# Designing a minibinder against a CBM6 protein

How does a binder grip a surface that water already suits? This site on a CBM6 domain-containing protein from Actinomycetes mixes charged and polar side chains with strands, loops and a few hydrophobic groups, and burying a polar group costs energy unless it finds a new partner. All structures and binding effects here are model predictions, and experiments might disagree.

Target sequence: MGIGFYRSPQVPWATGGQGAVRYEAENAAISRGVAESNHARFSGTGFVNYDNAAGSYVQWTVNAAAAGAATLRLRYANGTTTGRPMDIAVNGTTAAAGVAFDGTGAWTTWQTRTLTVNLNAGTNTVRATATTAGGGPNVDYIEIQR

Starting 67-residue minibinder: QGYDDLSVAELRQHLRDMEAVMARSVRAARRRRGGRRVTLREAVDPQDIANVRRQRRRLRRAIAAQQ

Here is the predicted structure of the unmutated complex.
């Protein structure tokens, strides 16, 4: 049994307080994408650049002290003029389909998309999956607030 | 960890799909110019070009690792 083994200093812990907890995309599970830091104004050590394909995703592990609704904020940049919609799934079930991530004017201009999701007590997964051939936007982090 | 568990066949198909997207963008840009030739950089965002190039390198490495 590993004592202290599961308190990662790089993963914010939700302590049941009123504030938001931030989960960086570059520390999450990434499928068909890469962590990069070549555009300014990201948080932490980088962001995820999705490959230009449907099905590319980032998946965070999110801890909740109790079951219930939470506000999810996703920070993104899209330097193109073409939308890059994504499905947001919680624990493998789609919570919001076709969420818009339209152009932000530059890869250095970050915007936030806000959703309400329902979490279980304990460990949850949150997955943002690109739904069109252009892939996803660059994704910096999510925040969970209750 | 990105691509760690994709087979060579999966990487090859992924690259073909990404290249097809890029080719569609070039064709659309050419139509907007009345059929005149366009460069890749005129038609496709530099980040997306770099994504395809990165994927080509990953496929080459995966093929080499089989040998």
């Amino acid at each position: 049994m590993g004592i202290g083994f599961y308190r990662s200093p790089q993963v914010p812990w939700a302590t049941g307080g009123q504030g938001a907890v931030r989960y960086e995309a570059e520390n999450a599970a990434i499928s068909r994408g890469v962590a990069e830091s070549n555009h300014a104004r990201f948080s932490g050590t980088g962001f995820v650049n999705y490959d230009n394909a449907a099905g590319s995703y980032v998946q965070w592990t999110v801890n909740a002290a109790a079951a219930g609704a939470a506000t999810l904020r996703l920070r993104y940049a899209n330097g193109t003029t073409t939308g890059r919609p994504m499905d947001i799934a919680v624990n493998g079930t789609t919570a919001a389909a076709g969420v818009a991530f339209d152009g932000t004017g530059a890869w250095t201009t970050w915007q936030t998309r806000t959703l309400t999701v329902n979490l279980n007590a304990g460990t949850n997964t949150v997955r943002a999956t690109a739904t069109t051939a252009g892939g996803g936007p660059n994704v910096d982090y999510i925040e969970i607030q209750r | 960890q990105g691509y760690d568990d994709l087979s060579v066949a999966e990487l090859r198909q992924h690259l073909r799909d990404m290249e097809a997207v890029m080719a569609r963008s070039v064709r659309a840009a050419r139509r907007r110019r009345g059929g005149r030739r366009v460069t890749l950089r005129e038609a496709v965002d530099p980040q997306d070009i770099a994504n395809v190039r990165r994927q080509r390198r990953r496929l080459r490495r995966a093929i080499a690792a089989q040998q």

Each step edits the running best and is compared with it. Residues belong to the binder unless marked as the target's.

## Step 1. What do H14Y, M18Q and D48E do?

Prediction: Binding is weaker. In helix 1, Y14 trades histidine's hydrogen bond to target D51 for one to target R32, and Q18 loses methionine's packing on target D51. In helix 2, E48 keeps its links to target N52 and R84, so the cost may lie in helix 1.

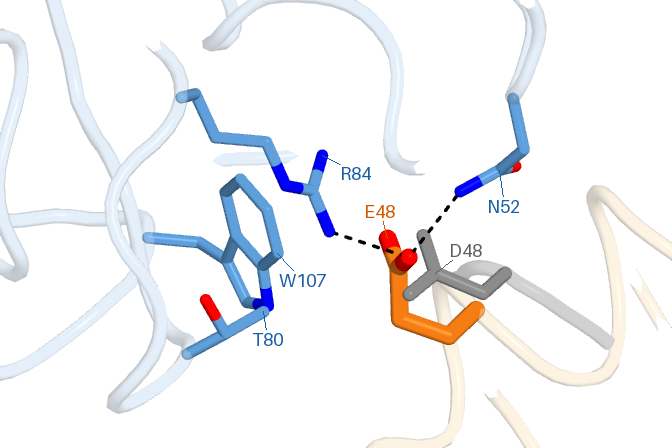
D48E beside target N52, T80 and R84, with the old side chain gray, the new one orange and the target blue. Only one of the repeated predictions is pictured each time, with dashes for its possible hydrogen bonds; the text counts only contacts that most of the models share.

## Step 2. How do G2V and Y3V fare?

Prediction: The pair is helpful and enters the running best. In the N-terminal loop, Y3 gives up contacts with target R32 and D51, but V3 and Q1 form backbone hydrogen bonds with target I30, and L6 settles against target R32. Valine favors extended backbones, which may encourage pairing with this strand.

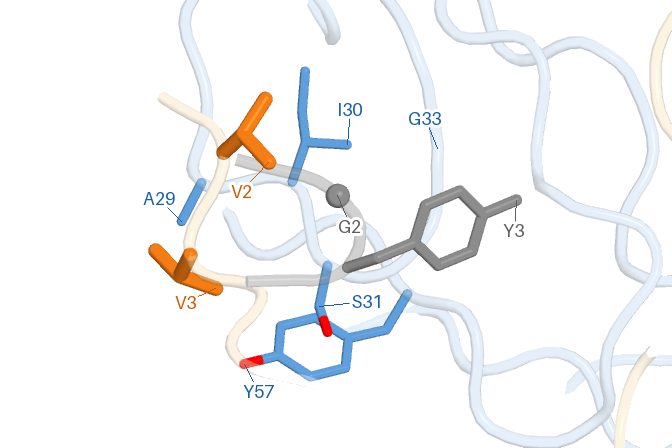
G2V and Y3V near target I30 and S31, with the old binder laid onto the new pose.

## Step 3. What follows from Q47L, N51S and R54Y?

Prediction: The variant ranks far worse, with no reliable placement on the target. All three edits lie in helix 2. Leucine cannot make Q47's hydrogen bonds to target H39, N49 and N138. Serine may fall short of N51's partners, target N49, Y50 and N52, and tyrosine lacks R54's charge for target D51.

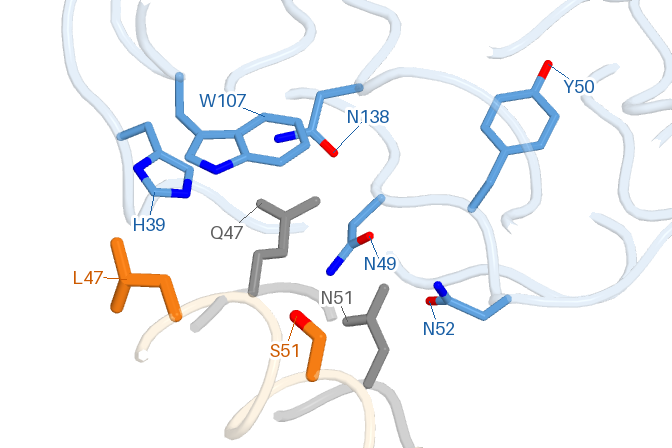
Q47L and N51S overlaid on the earlier pose, near target H39, N49 and N52.

## Step 4. What about D4R, Q47R and D48H?

Prediction: Binding is much weaker, and the pose is uncertain. D4 has no lasting contact to lose. Arginine may be too long for Q47's polar niche, while histidine removes the negative charge that pairs D48 with target R84.

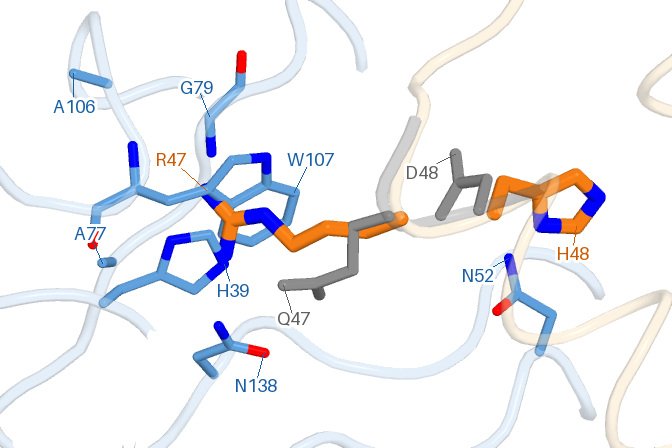
Q47R and D48H overlaid on the earlier pose, near target H39, N52 and N138.

## Step 5. How does Q47L fare with D48E?

Prediction: The combination is very harmful, leaving no dependable pose. Since E48 can still reach target R84 in step 1, suspicion falls mainly on the loss of Q47's amide.

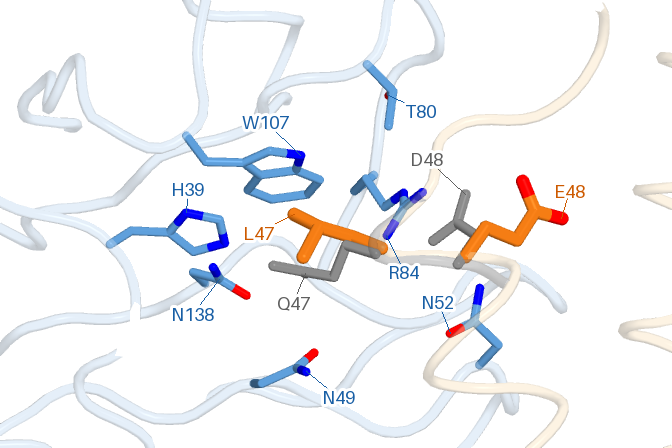
Q47L and D48E overlaid on the earlier pose, near target N49, R84 and N138.

## Step 6. What do D4E and R58H change?

Prediction: They are harmless but bring no clear gain, and are not kept. E4 only grazes target R32, and H58 gives up a faint helix 2 contact with target D51.

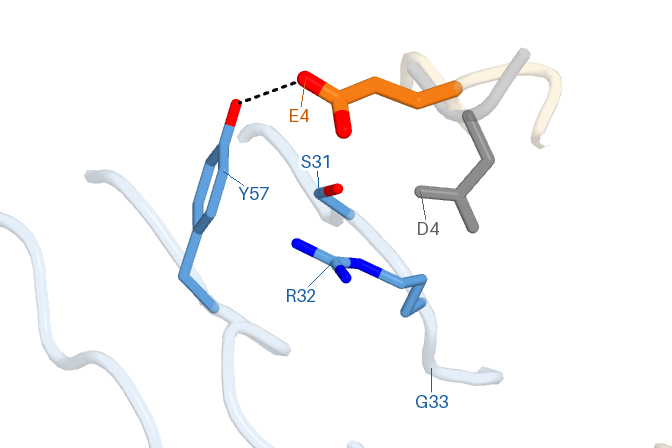
D4E near target S31 and R32.

## Step 7. What comes of L6M, M18R and R54Q?

Prediction: Binding is far weaker, with no trustworthy pose. The edits alter L6's packing on target R32, put a charge where M18 meets target N52, and remove R54's salt bridge to target D51. Any could contribute.

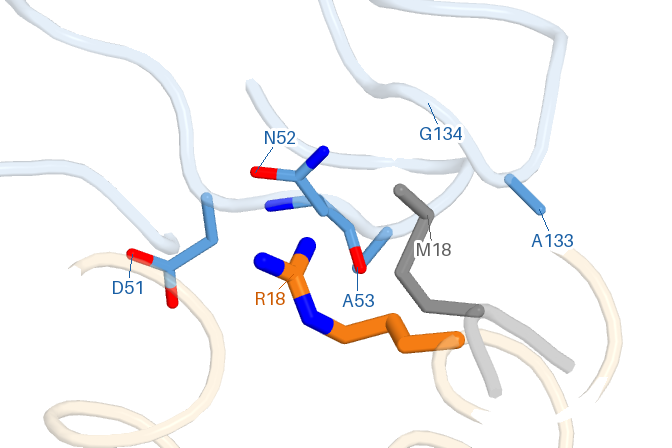
M18R overlaid on the earlier pose, near target D51 and N52.

## Step 8. How do V3Q, M18Q and R54K compare?

Prediction: They are expected to hurt badly. Q3 loses the backbone bond to target I30, though Q18 still rests on target N52. K54 pairs with target E36, leaving arginine's partners, target V34 and D51. Keeping the charge does not preserve the contacts.

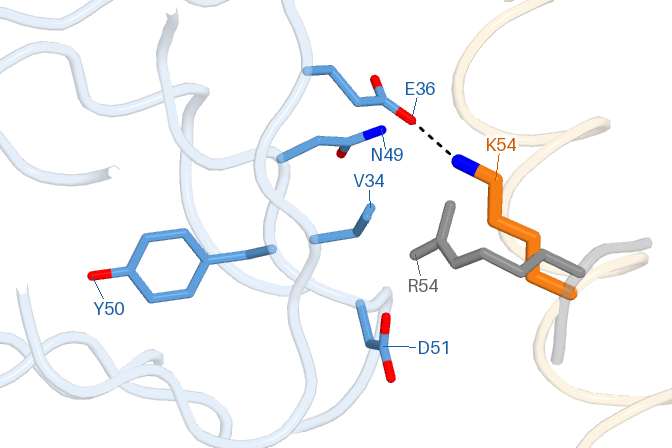
R54K near target V34, E36 and D51.

## Step 9. What happens with L6M, H14R and Q47F?

Prediction: The design ranks far worse and cannot be placed with confidence. R14 would bring a positive charge near target R32, where histidine packs. Phenylalanine might suit target W107, but cannot replace Q47's hydrogen bonds.

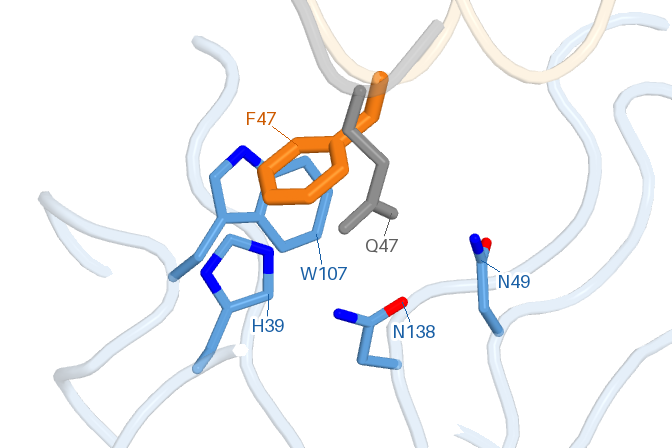
Q47F overlaid on the earlier pose, near target N49 and W107.

## Step 10. What is the effect of V3A and D4R?

Prediction: Binding is weaker. A3 touches target S31 but loses the backbone bond to target I30, L6 leaves target R32, and R4 finds no steady partner. H14 and M18 regain target D51, apparently too little to offset a looser N-terminal loop.

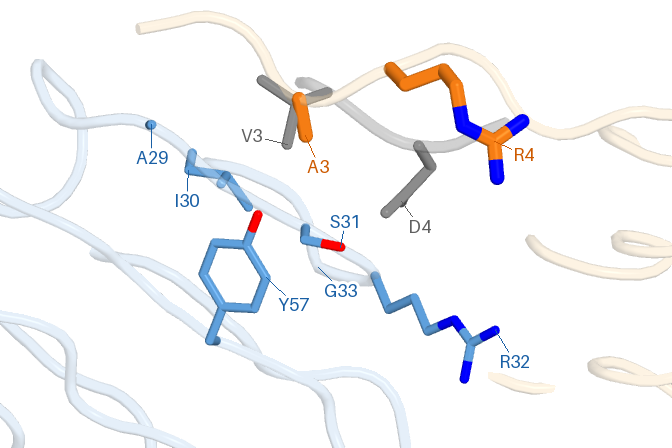
V3A and D4R near target I30, S31 and R32.

## Step 11. What do V3I, D4E and Q47H bring?

Prediction: The variant binds much more weakly. I3 keeps the backbone pairing and adds packing, while E4 hydrogen-bonds to target S31. H47 retains packing and the bond to target N138, but loses those to target H39 and N49. That incomplete network is the likeliest cause.

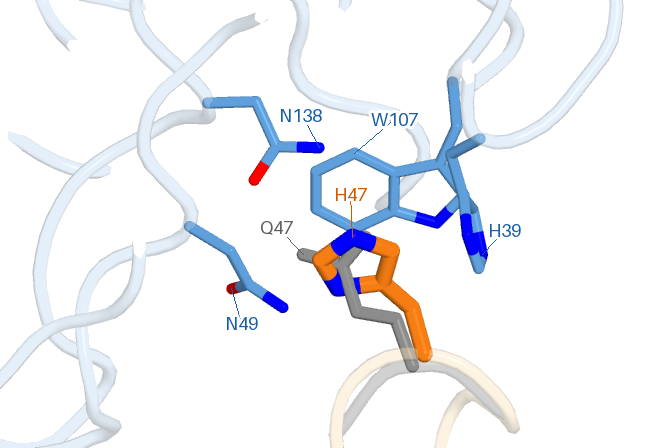
Q47H among target H39, N49, W107 and N138.

## Step 12. How do D45S, Q47M and Q55I fare?

Prediction: They are very harmful, and no pose is convincing. Loop residue D45 normally lies against target T80 and hydrogen-bonds to target W107, while Q55 in helix 2 bonds to the backbone of target N52. Both change alongside Q47's amide, so the blame cannot be divided.

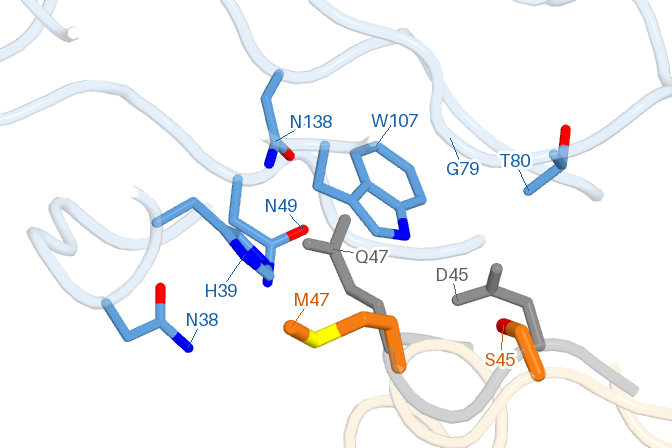
D45S and Q47M overlaid on the earlier pose, near target T80, W107 and N138.

## Step 13. What about M18A, R33G and E42D?

Prediction: Binding is stronger, and all three join the running best. A18 still packs against target N52, and binder positions 33 (helix 1) and 42 (loop) have no steady target contact before or after. The contacts do not explain the gain.

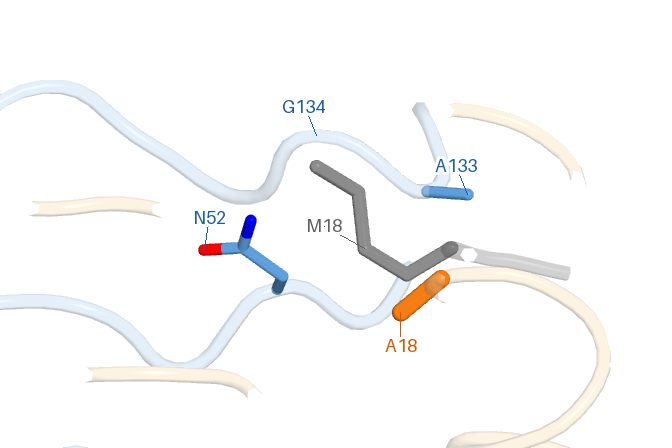
M18A near target N52 and A133.

## Step 14. What follows from L6F, A18R and D45M?

Prediction: This design ranks far worse, its pose unresolved. Methionine cannot reproduce D45's hydrogen bond to target W107, and arginine may fit poorly beside target N52, as suspected in step 7. The effect of F6 is unclear.

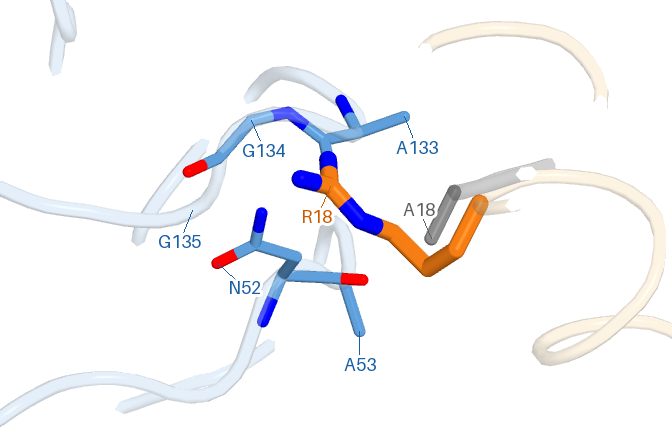
A18R overlaid on the earlier pose, near target N52 and A133.

## Step 15. What do D17E, V21A and R54P do?

Prediction: Binding is far weaker. The helix 1 edits remove only glancing contacts with target A133. P54 still touches target V34, but forfeits the salt bridge to target D51 and may distort helix 2.

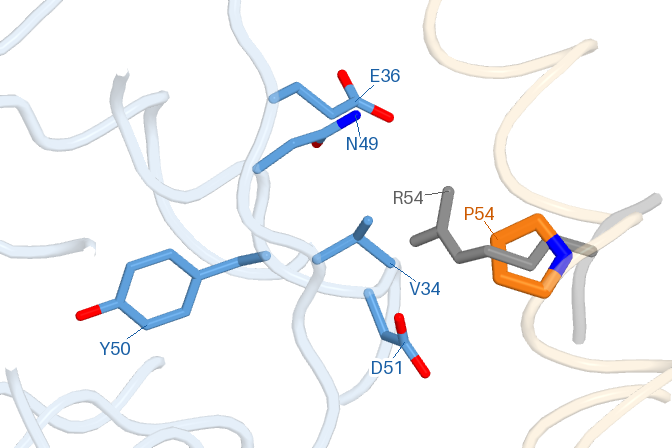
R54P near target V34 and D51.

## Step 16. How do V3Y and Q55V fare?

Prediction: The pair is expected to hurt greatly, and the pose is unreliable. Tyrosine adds bulk where V3 pairs with target I30, while valine cannot make Q55's side-chain bond to the backbone of target N52.

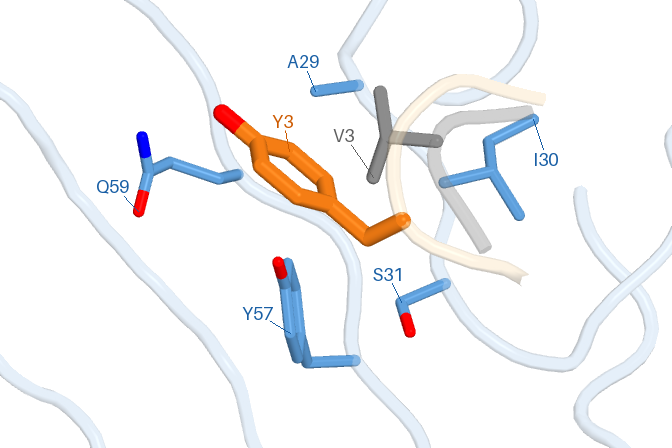
V3Y near target I30, S31 and Y57.

## Step 17. What comes of Q1N, L6F and R54K?

Prediction: The variant binds more weakly. N1 keeps its backbone bond to target I30 and adds contacts with target N27 and A28, and F6 still packs on target R32. K54 again leaves target V34 and D51 for target E36, the most plausible cost.

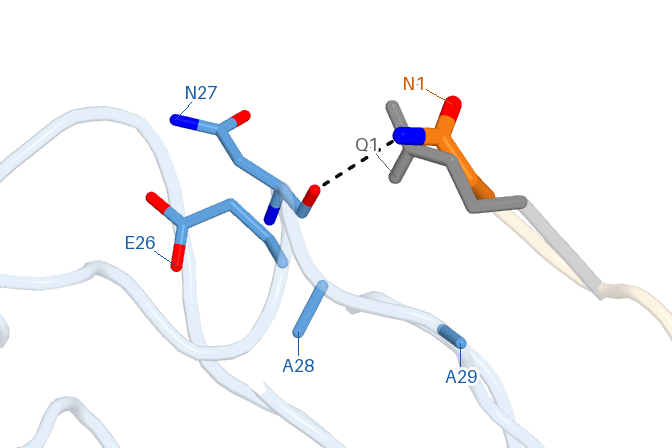
Q1N near target N27 and A28.

## Step 18. What happens with V3Y, A18M and Q55V?

Prediction: The design binds more tightly and becomes the running best. Y3 packs on target I30 and V34 and bonds to the backbone of target A35, while V2 and D4 take over backbone pairing with target I30. M18 covers target D51 and N52, and H14 regains its bond to target D51.

Only M18 separates this variant from step 16, so methionine makes the difference in this setting. It may replace packing lost with Q55, since V55 only brushes target D51.

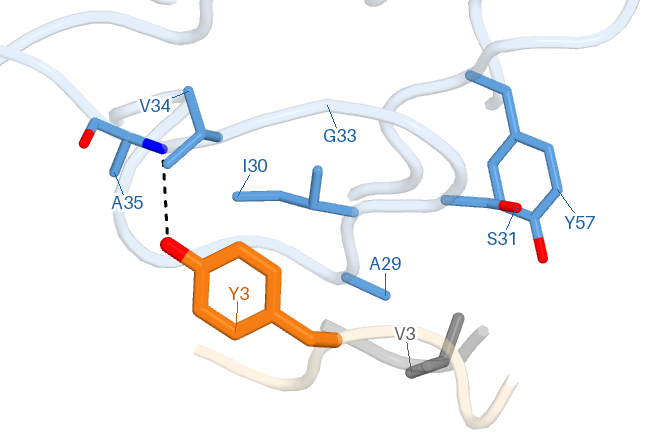
V3Y near target I30, V34 and A35.

## Step 19. What do Q1E and D48N change?

Prediction: Binding is much weaker, with no credible pose. E1 adds charge where Q1 rests on target N27 and I30. N48 has nearly aspartate's shape but cannot form its salt bridge to target R84, a likely reason for the drop.

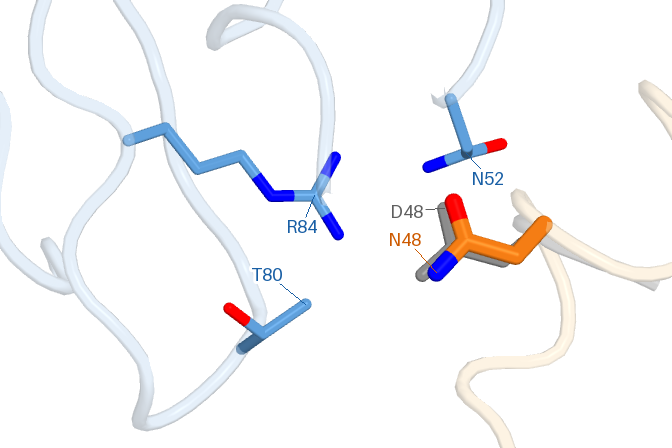
D48N overlaid on the earlier pose, near target N52, T80 and R84.

## What this target wants

The overall best comes from step 18 and ranks far better than the start, with a confidently predicted interface. Its net edits are G2V, R33G, E42D and Q55V.

Final sequence: QVYDDLSVAELRQHLRDMEAVMARSVRAARRRGGGRRVTLRDAVDPQDIANVRRVRRRLRRAIAAQQ

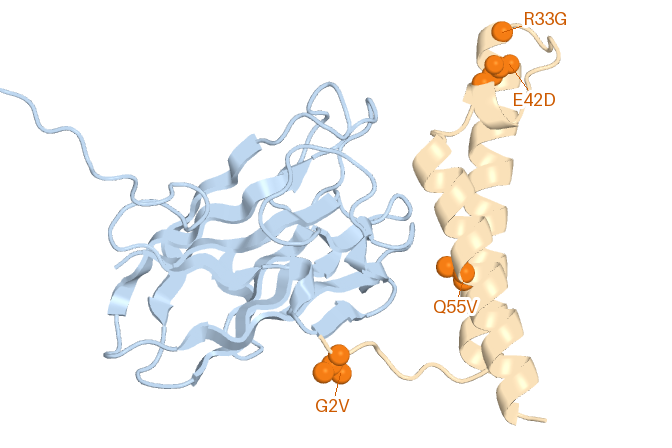
The final complex, with the target pale blue, the binder pale orange and side chains that differ from the start as orange spheres.

The predictions favor a precise polar core, although edits made in groups leave individual roles inferred. Keep Q47's amide for target H39, N49 and N138, and N51's for target N49, Y50 and N52. Keep acidic side chains at D45, beside target W107, and D48, opposite target R84. At position 54, arginine is favored for reaching both target V34 and D51.

Around that core, the predictions favor an N-terminal segment whose backbone pairs with target I30, with V2 and Y3 alongside and L6 against target R32. H14 supplies hydrogen bonds to target R32 and D51, and M18 supplies uncharged packing, especially when position 55 is valine. Avoid replacing Q47, neutralizing D48, putting arginine at position 18, or assuming that lysine can stand in for R54.